Designing a nanobody against an alphaproteobacterial DUF1428 protein

The target is a DUF1428 domain-containing protein from Alphaproteobacteria, possibly a single domain of it: MAFIDITVIPVRTADKAAYLEHSTLTTALFKAHGAVSVTETWGADVPEGKLTDFRRAVALQEGETVAVGWITWPDRATRDAGWEALMQDERMADVAPPFDGKRMIYGGFDLLSEV

The starting nanobody, numbered sequentially along its chain, is: EVQLVESGGGLVQAGESLRLSCAASGSKINVLLMGWYRQPPGKQREGVAAILRSGKLRYAESVKGRFAISKANAKNTVYLQMNSLRPEDTAVYYCKVKRLFVDYWGQGTQVTVSS

Modelled complex:
Amino acid sequence: MAFIDITVIPVRTADKAAYLEHSTLTTALFKAHGAVSVTETWGADVPEGKLTDFRRAVALQEGETVAVGWITWPDRATRDAGWEALMQDERMADVAPPFDGKRMIYGGFDLLSEV
Amino acid sequence: EVQLVESGGGLVQAGESLRLSCAASGSKINVLLMGWYRQPPGKQREGVAAILRSGKLRYAESVKGRFAISKANAKNTVYLQMNSLRPEDTAVYYCKVKRLFVDYWGQGTQVTVSS
């Protein structure tokens, strides 16, 4: 049963190219450790809500937008093993993210349905 | 978060030794790397030595055989033993902890090596 990790990241709009370069590198690392696919998206229509929204979720600052990505894993066991292996991979220690990682959100999700 | 305090810097003559300490406090979950960087006068900050999560040690070519990095997990402390010091080792030395997507730095300690 597929397992999905989702990331929500505040990124300076001026840093879009650097974010894509970072994403390309990290995608290769995720796939090397068992991910089926990685999808990255760039905020295009991210409205403010009355109670909450994507902007508040990551404490979005002036000049930033929200990037949302997800990692598809074949199952939970592969995902858990893949993350531990990634944490041991010295190439991950060399990654310099072009965003404030303290405001990044992420979580793991079971696939509920897919039609 | 992680807070870092360096100590052990000072003025020494060429050929002498110093031992730098970095006391780390706060959460150490998802630590990928702990290490030392330095900024020589008028130059950019450069890597000196690191301990990766895997336990692998890294050294800059210029310090191999003279410097040794170690850690005492019970004290949450990282050490840099600096032997056979040379005037070109003169710099502000910074402790670094890298977590997944976040870097933490100490305030720095001055090391000055006179001829």

Nothing here is measured in a laboratory; all structures and effects on binding are computed predictions.

The first mutant, Leu32Arg/Phe101Ala, has lower predicted affinity than the starting design. In CDR1, Leu32 rests against the target's helical Met87, Met92 and Ala93. Arginine keeps both methionines and hydrogen-bonds to the Met92 backbone, but leaves Ala93. In CDR3, Phe101 packs against target Met104, which alanine only grazes, although binder Leu100 now reaches it. Either the added charge or the missing ring could be responsible.

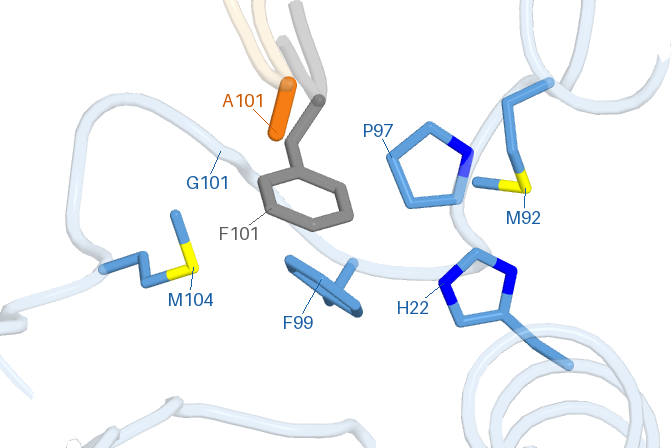
Phe101Ala near target Pro97, Gly101 and Met104, with the old side chain in gray, the new one in orange and target residues in blue. In every panel, a dashed line is a polar contact in that particular model; a bond that most other predictions lack is treated as absent in the text.

With Ser54Asn/Val102Met, predicted binding is essentially unchanged, and the starting design stays. Asn54 in CDR2 hydrogen-bonds to the backbone of target Gln88, which serine only brushes. Met102 in CDR3 lies against the target loop at Gly101 and Lys102, just as valine does. Binder Leu100 and Tyr104 lose contact with target Met87 and Lys102, respectively, perhaps offsetting the new bond.

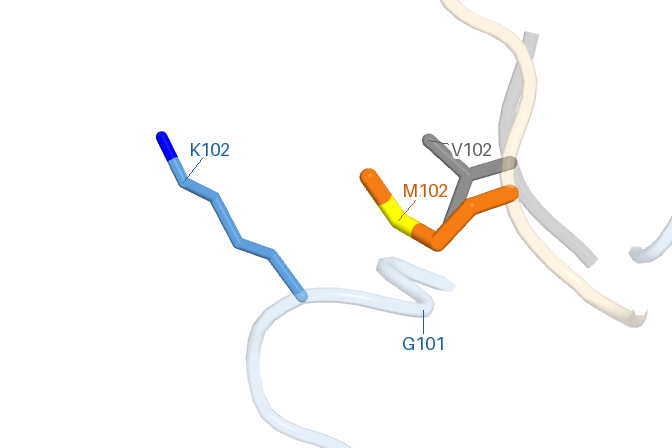
Val102Met beside target Gly101 and Lys102.

Leu32Asp/Tyr104Phe sharply reduces predicted binding. The mutant cannot be placed reliably on the target, so its contacts are unknown. Aspartate would bring a charge to the nonpolar patch that Leu32 covers, a plausible penalty, but the loss of the hydroxyl from CDR3's Tyr104, next to target Lys102, may also contribute.

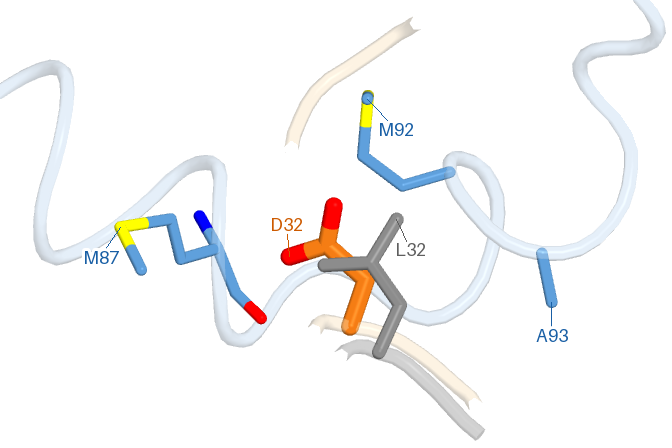
Leu32Asp with target Met87, Met92 and Ala93.

Predicted affinity decreases with Asn30Arg/Leu32Arg. In CDR1, Arg30 trades asparagine's packing against target Met87 for a salt bridge to Glu84, while Arg32 again bonds to the Met92 backbone and gives up Ala93. Every mutant so far with a charge at position 32 fares worse, suggesting a preference for a nonpolar residue, though each carries a second replacement.

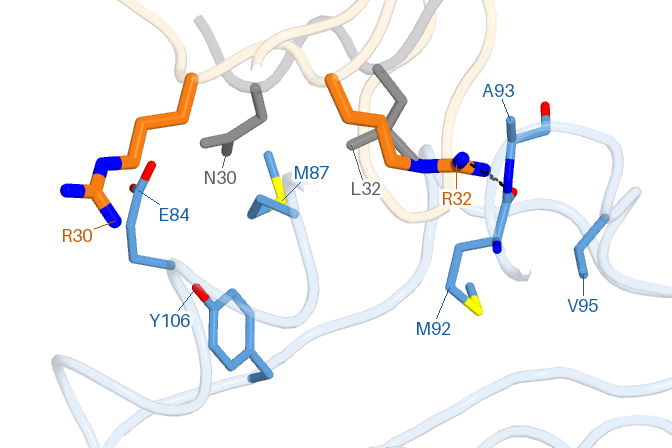
Asn30Arg and Leu32Arg with target Glu84, Met87, Met92 and Ala93.

Leu32Ile alone improves predicted binding and becomes the best design so far. Isoleucine stays on target Met87 and Met92 but leaves Ala93, and binder Leu100 loses Met87. These contacts do not explain the gain; the beta-branched side chain may simply fit better while keeping the site nonpolar.

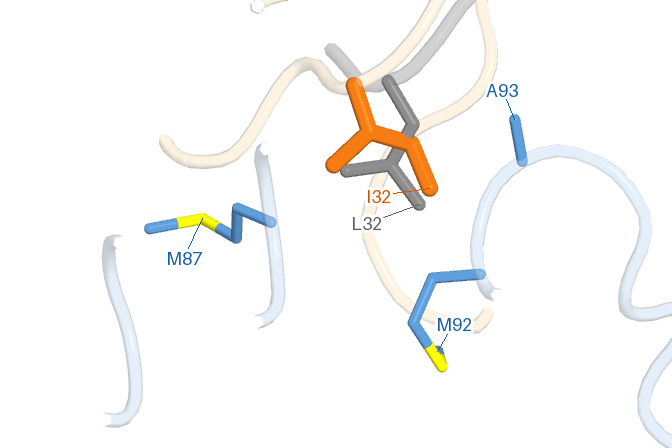
Leu32Ile against target Met87, Met92 and Ala93.

Adding Arg53Tyr/Leu100Met raises predicted affinity again, and both replacements are carried forward. In CDR2, Tyr53 exchanges arginine's salt bridge with target Glu84 for a hydrogen bond and packing against that residue, while retaining Met87 and Gln88. In CDR3, Met100 keeps leucine's contacts with target Trp83 and Met92 and adds Leu86 and Met87. A broad ring and a flexible nonpolar chain both seem suited to this helical surface, but their contributions cannot be separated.

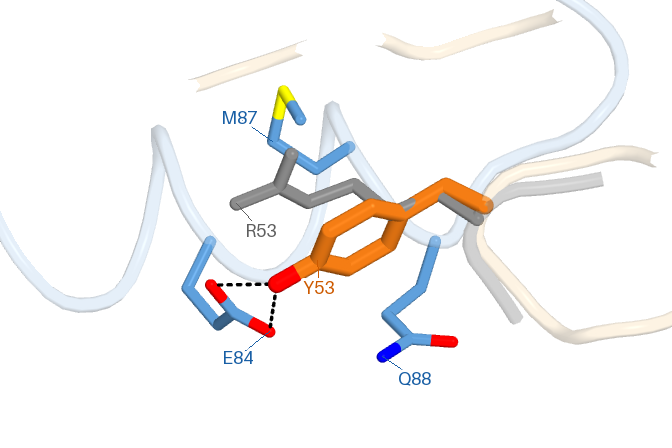
Arg53Tyr with target Glu84, Met87 and Gln88.

For Arg58Lys/Tyr104Ile, predicted affinity is lower. Arg58 in CDR2 forms salt bridges with target Glu90 and Asp94 and a hydrogen bond to the Glu90 backbone. Lysine holds none of these steadily, probably because it lacks arginine's reach and spread of donors. Ile104 also loses tyrosine's contact with target Lys102, so either replacement may be costly.

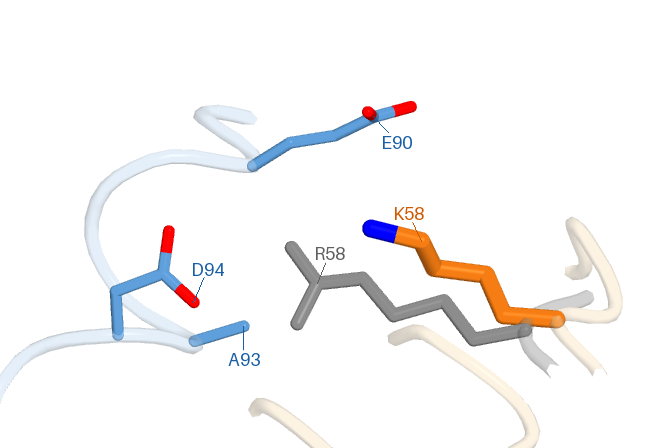
Arg58Lys near target Glu90, Ala93 and Asp94.

Asn30Asp/Val102Gly increases predicted affinity and becomes the best design so far. Asp30 touches target Met87 as asparagine does. Gly102 gives up valine's packing on target Gly101 and Lys102 and only skims that loop. Around it, binder Arg99 gains a hydrogen bond to target Tyr106, Met100 reaches target Phe30, and binder Phe101 leaves target His22 and Phe99. Ile32 also shifts from target Met92 to Ala93. Glycine may let CDR3 settle differently, although this pair does not isolate its effect.

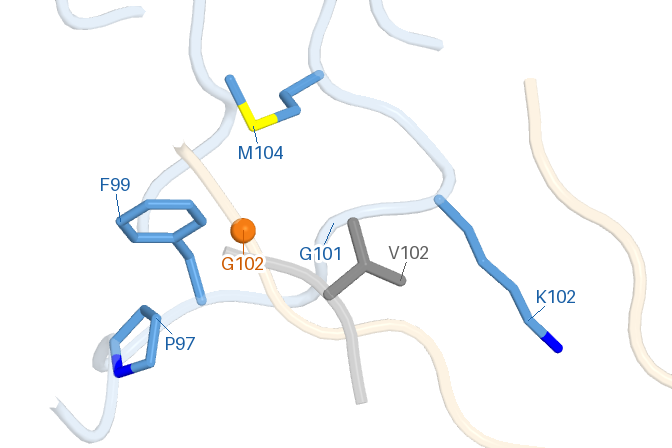
Val102Gly beside target Pro97, Phe99, Gly101, Lys102 and Met104.

Predicted binding is reduced by Val31Thr/Phe101Leu. CDR1 position 31 makes only glancing contact with target Met87 in either form. Binder Phe101 by now occupies a pocket lined by target Thr7, Ile71 and Tyr106 from the strands, Phe30 and Trp83 from helices, and Met104 from a loop. Leucine keeps these contacts except Ile71, so incomplete filling of the pocket is the likelier cause.

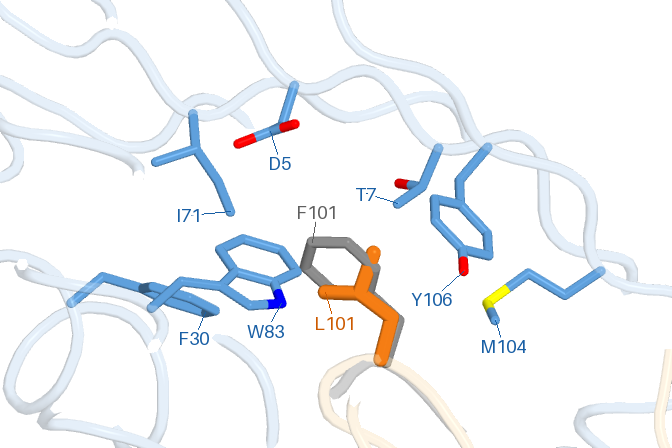
Phe101Leu among target Thr7, Phe30, Ile71, Trp83, Met104 and Tyr106.

Asp30Arg leaves predicted affinity about level, and Asp30 is retained. Arginine swaps packing on target Met87 for a salt bridge to Glu84, while binder Met100 loses target Met92. Position 30 apparently tolerates either charge, and the extra salt bridge brings no net benefit.

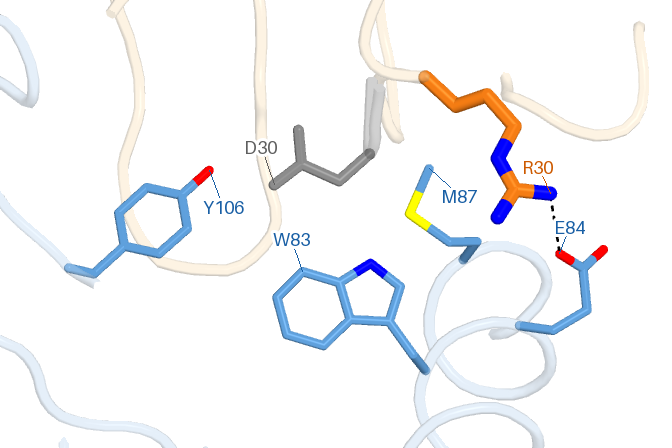
Asp30Arg near target Trp83, Glu84 and Met87.

Phe101Met/Gly102Met has much lower predicted affinity. Of the pocket residues around phenylalanine, Met101 touches only target Met104. Met102 packs on target Gly101 and Lys102, as valine did earlier. Binder Met100 loses target Phe30, and Arg58 trades its Glu90 salt bridge for a backbone hydrogen bond. CDR3 appears to withdraw from the pocket, and both replacements could drive that.

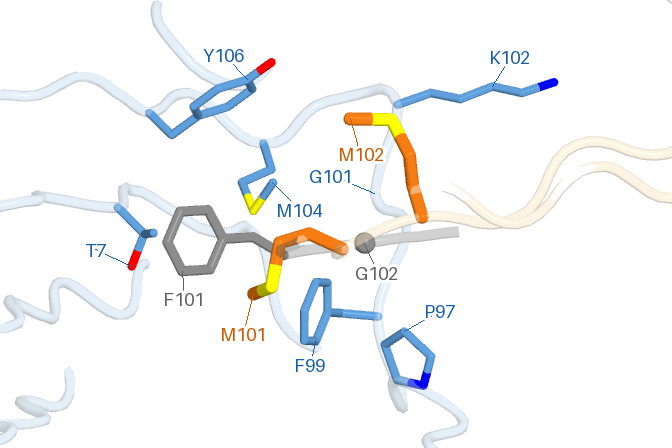
Phe101Met/Gly102Met with target Thr7, Gly101, Lys102, Met104 and Tyr106.

Gly102Gln on its own lowers predicted affinity. Unlike glycine, glutamine packs against target Gly101 and Lys102 and hydrogen-bonds to their backbone. However, binder Arg99 loses its bond to target Tyr106, and Met100 loses target Phe30 and Leu86. A side chain here probably props CDR3 away from more valuable contacts, or denies it a backbone shape available to glycine.

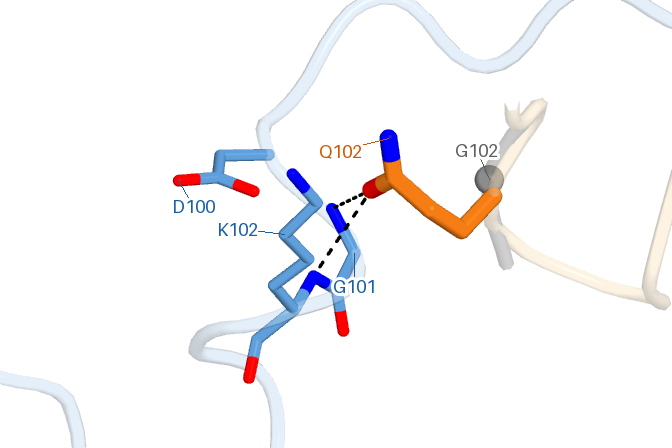
Gly102Gln by target Asp100, Gly101 and Lys102, with the old binder overlaid on the new pose.

Tyr104Met makes little difference to predicted binding, so tyrosine stays. Methionine keeps the packing against target Lys102 but loses the packing and backbone hydrogen bond at target Gly101. Neither the ring nor its hydroxyl seems essential, which points more toward Asp32 as the problem in the earlier Leu32Asp/Tyr104Phe mutant.

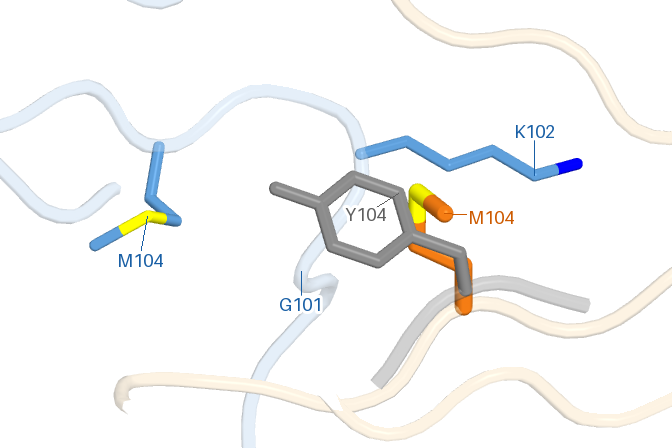
Tyr104Met next to target Gly101, Lys102 and Met104.

With Asp30Gly/Tyr53Leu, predicted affinity decreases steeply. Gly30 all but loses target Met87. Leu53 keeps Met87 and Gln88 but lacks tyrosine's hydrogen bond and packing at Glu84. CDR3 is affected too, as Arg99, Met100 and Phe101 lose target Tyr106, Phe30 and Thr7, respectively. A looser hold on the helix may unsettle the wider interface, though neither replacement can be singled out.

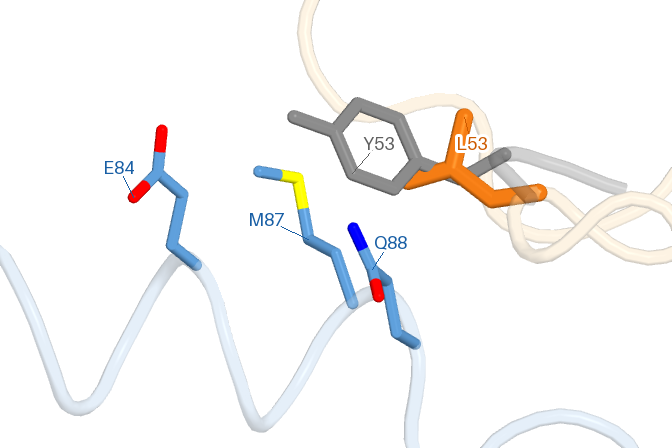
Tyr53Leu with target Glu84, Met87 and Gln88.

Predicted binding is improved by Met34Trp/Arg99Phe, which becomes the best design so far. CDR1 position 34 has no lasting target contact before or after. In CDR3, Phe99 replaces arginine's hydrogen bond to target Tyr106 with packing against Tyr106 and Met104. Binder Asp30 gains a hydrogen bond to target Trp83, while Met100 loses target Met92 and Trp105 loses a backbone bond to target Lys102. Nonpolar cover at the pocket's edge is a plausible benefit, but Trp34 could help indirectly.

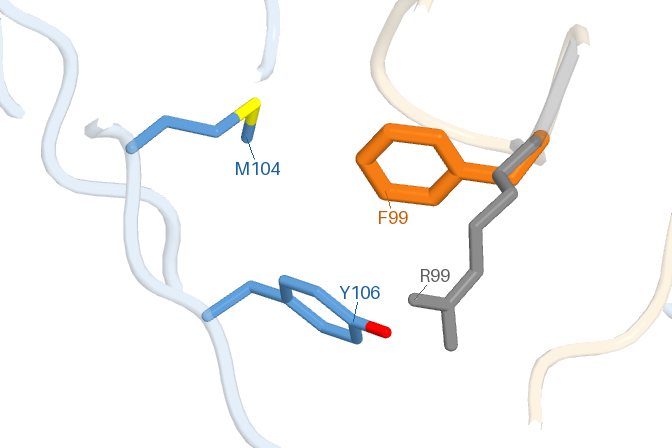
Arg99Phe against target Met104 and Tyr106.

The Phe99Leu/Gly102Glu mutant has lower predicted affinity. Leu99 fails to hold the ring's contacts with target Met104 and Tyr106. Glu102 packs on target Gly101 and Lys102, which glycine does not, and binder Met100 loses target Phe30 and Leu86, as it does with Gln102. Asp30 also loses its bond to target Trp83. The side chain at 102 may again displace CDR3, with the smaller residue at 99 possibly adding to the cost.

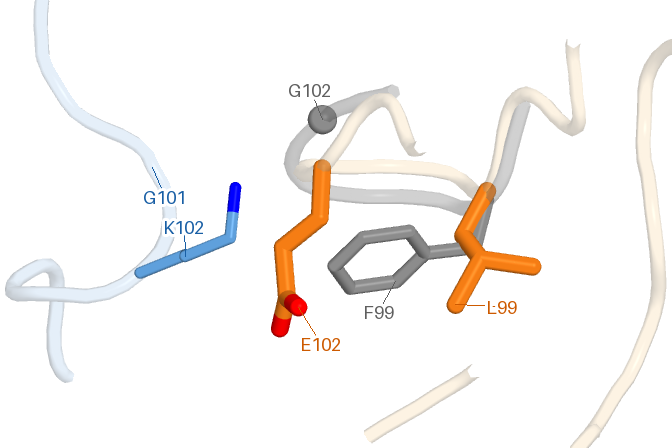
Phe99Leu/Gly102Glu near target Gly101 and Lys102, with the old binder overlaid on the new pose.

Phe101Ser/Tyr104Pro greatly reduces predicted binding and yields no dependable model of the complex. Small, polar serine is unlikely to fill the pocket, where phenylalanine now also touches target Asp5. Proline replaces a tyrosine lying against target Gly101 and Lys102 and could additionally distort CDR3.

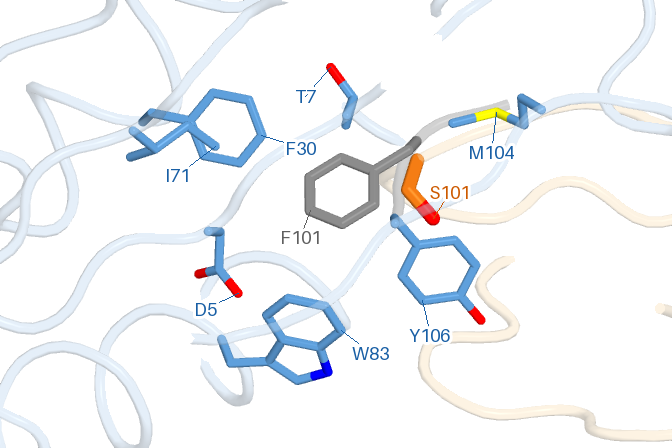
Phe101Ser among target Asp5, Thr7, Phe30, Ile71, Trp83, Met104 and Tyr106, with the mutant overlaid on the earlier design's pose.

The best design overall carries Asn30Asp/Leu32Ile/Met34Trp/Arg53Tyr/Arg99Phe/Leu100Met/Val102Gly. Its interface is modelled with confidence, and its predicted affinity is much higher than that of the starting design. Its sequence is: EVQLVESGGGLVQAGESLRLSCAASGSKIDVILWGWYRQPPGKQREGVAAILYSGKLRYAESVKGRFAISKANAKNTVYLQMNSLRPEDTAVYYCKVKFMFGDYWGQGTQVTVSS

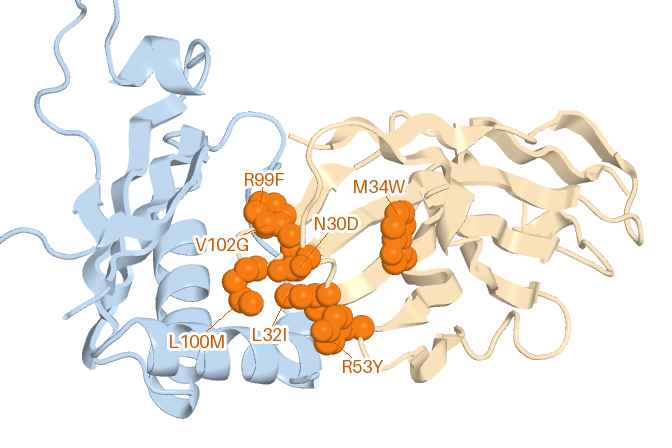
The final complex, with the target in pale blue, the binder in pale orange and side chains that differ from the start as orange spheres.

On this target, the predictions favor a CDR3 that fills the largely nonpolar pocket between the strands and helices. Binder Phe101 occupies it, Phe99 covers target Met104 and Tyr106, and Met100 reaches target Phe30, Trp83, Leu86 and Met87. Glycine at 102 appears to allow this fit. Along the target's helical surface, the favored binder residues are nonpolar Ile32 against Met87 and Ala93, Tyr53 with its ring and hydroxyl at Glu84, and Arg58 bridging Glu90 and Asp94. Binder Leu52 and Lys56 also contact target Glu90, and Lys98 bonds to the Val95 backbone, but these positions are untested.

Binder position 30 accepts aspartate or arginine, and 104 accepts tyrosine or methionine. The predictions disfavor giving 102 a side chain again. On the evidence of paired replacements, they also argue against a charge at 32, lysine at 58, and giving up the rings at 53, 99 or 101. An added hydrogen bond or salt bridge is not enough to raise predicted affinity here, particularly when it comes at the expense of nonpolar packing by CDR3.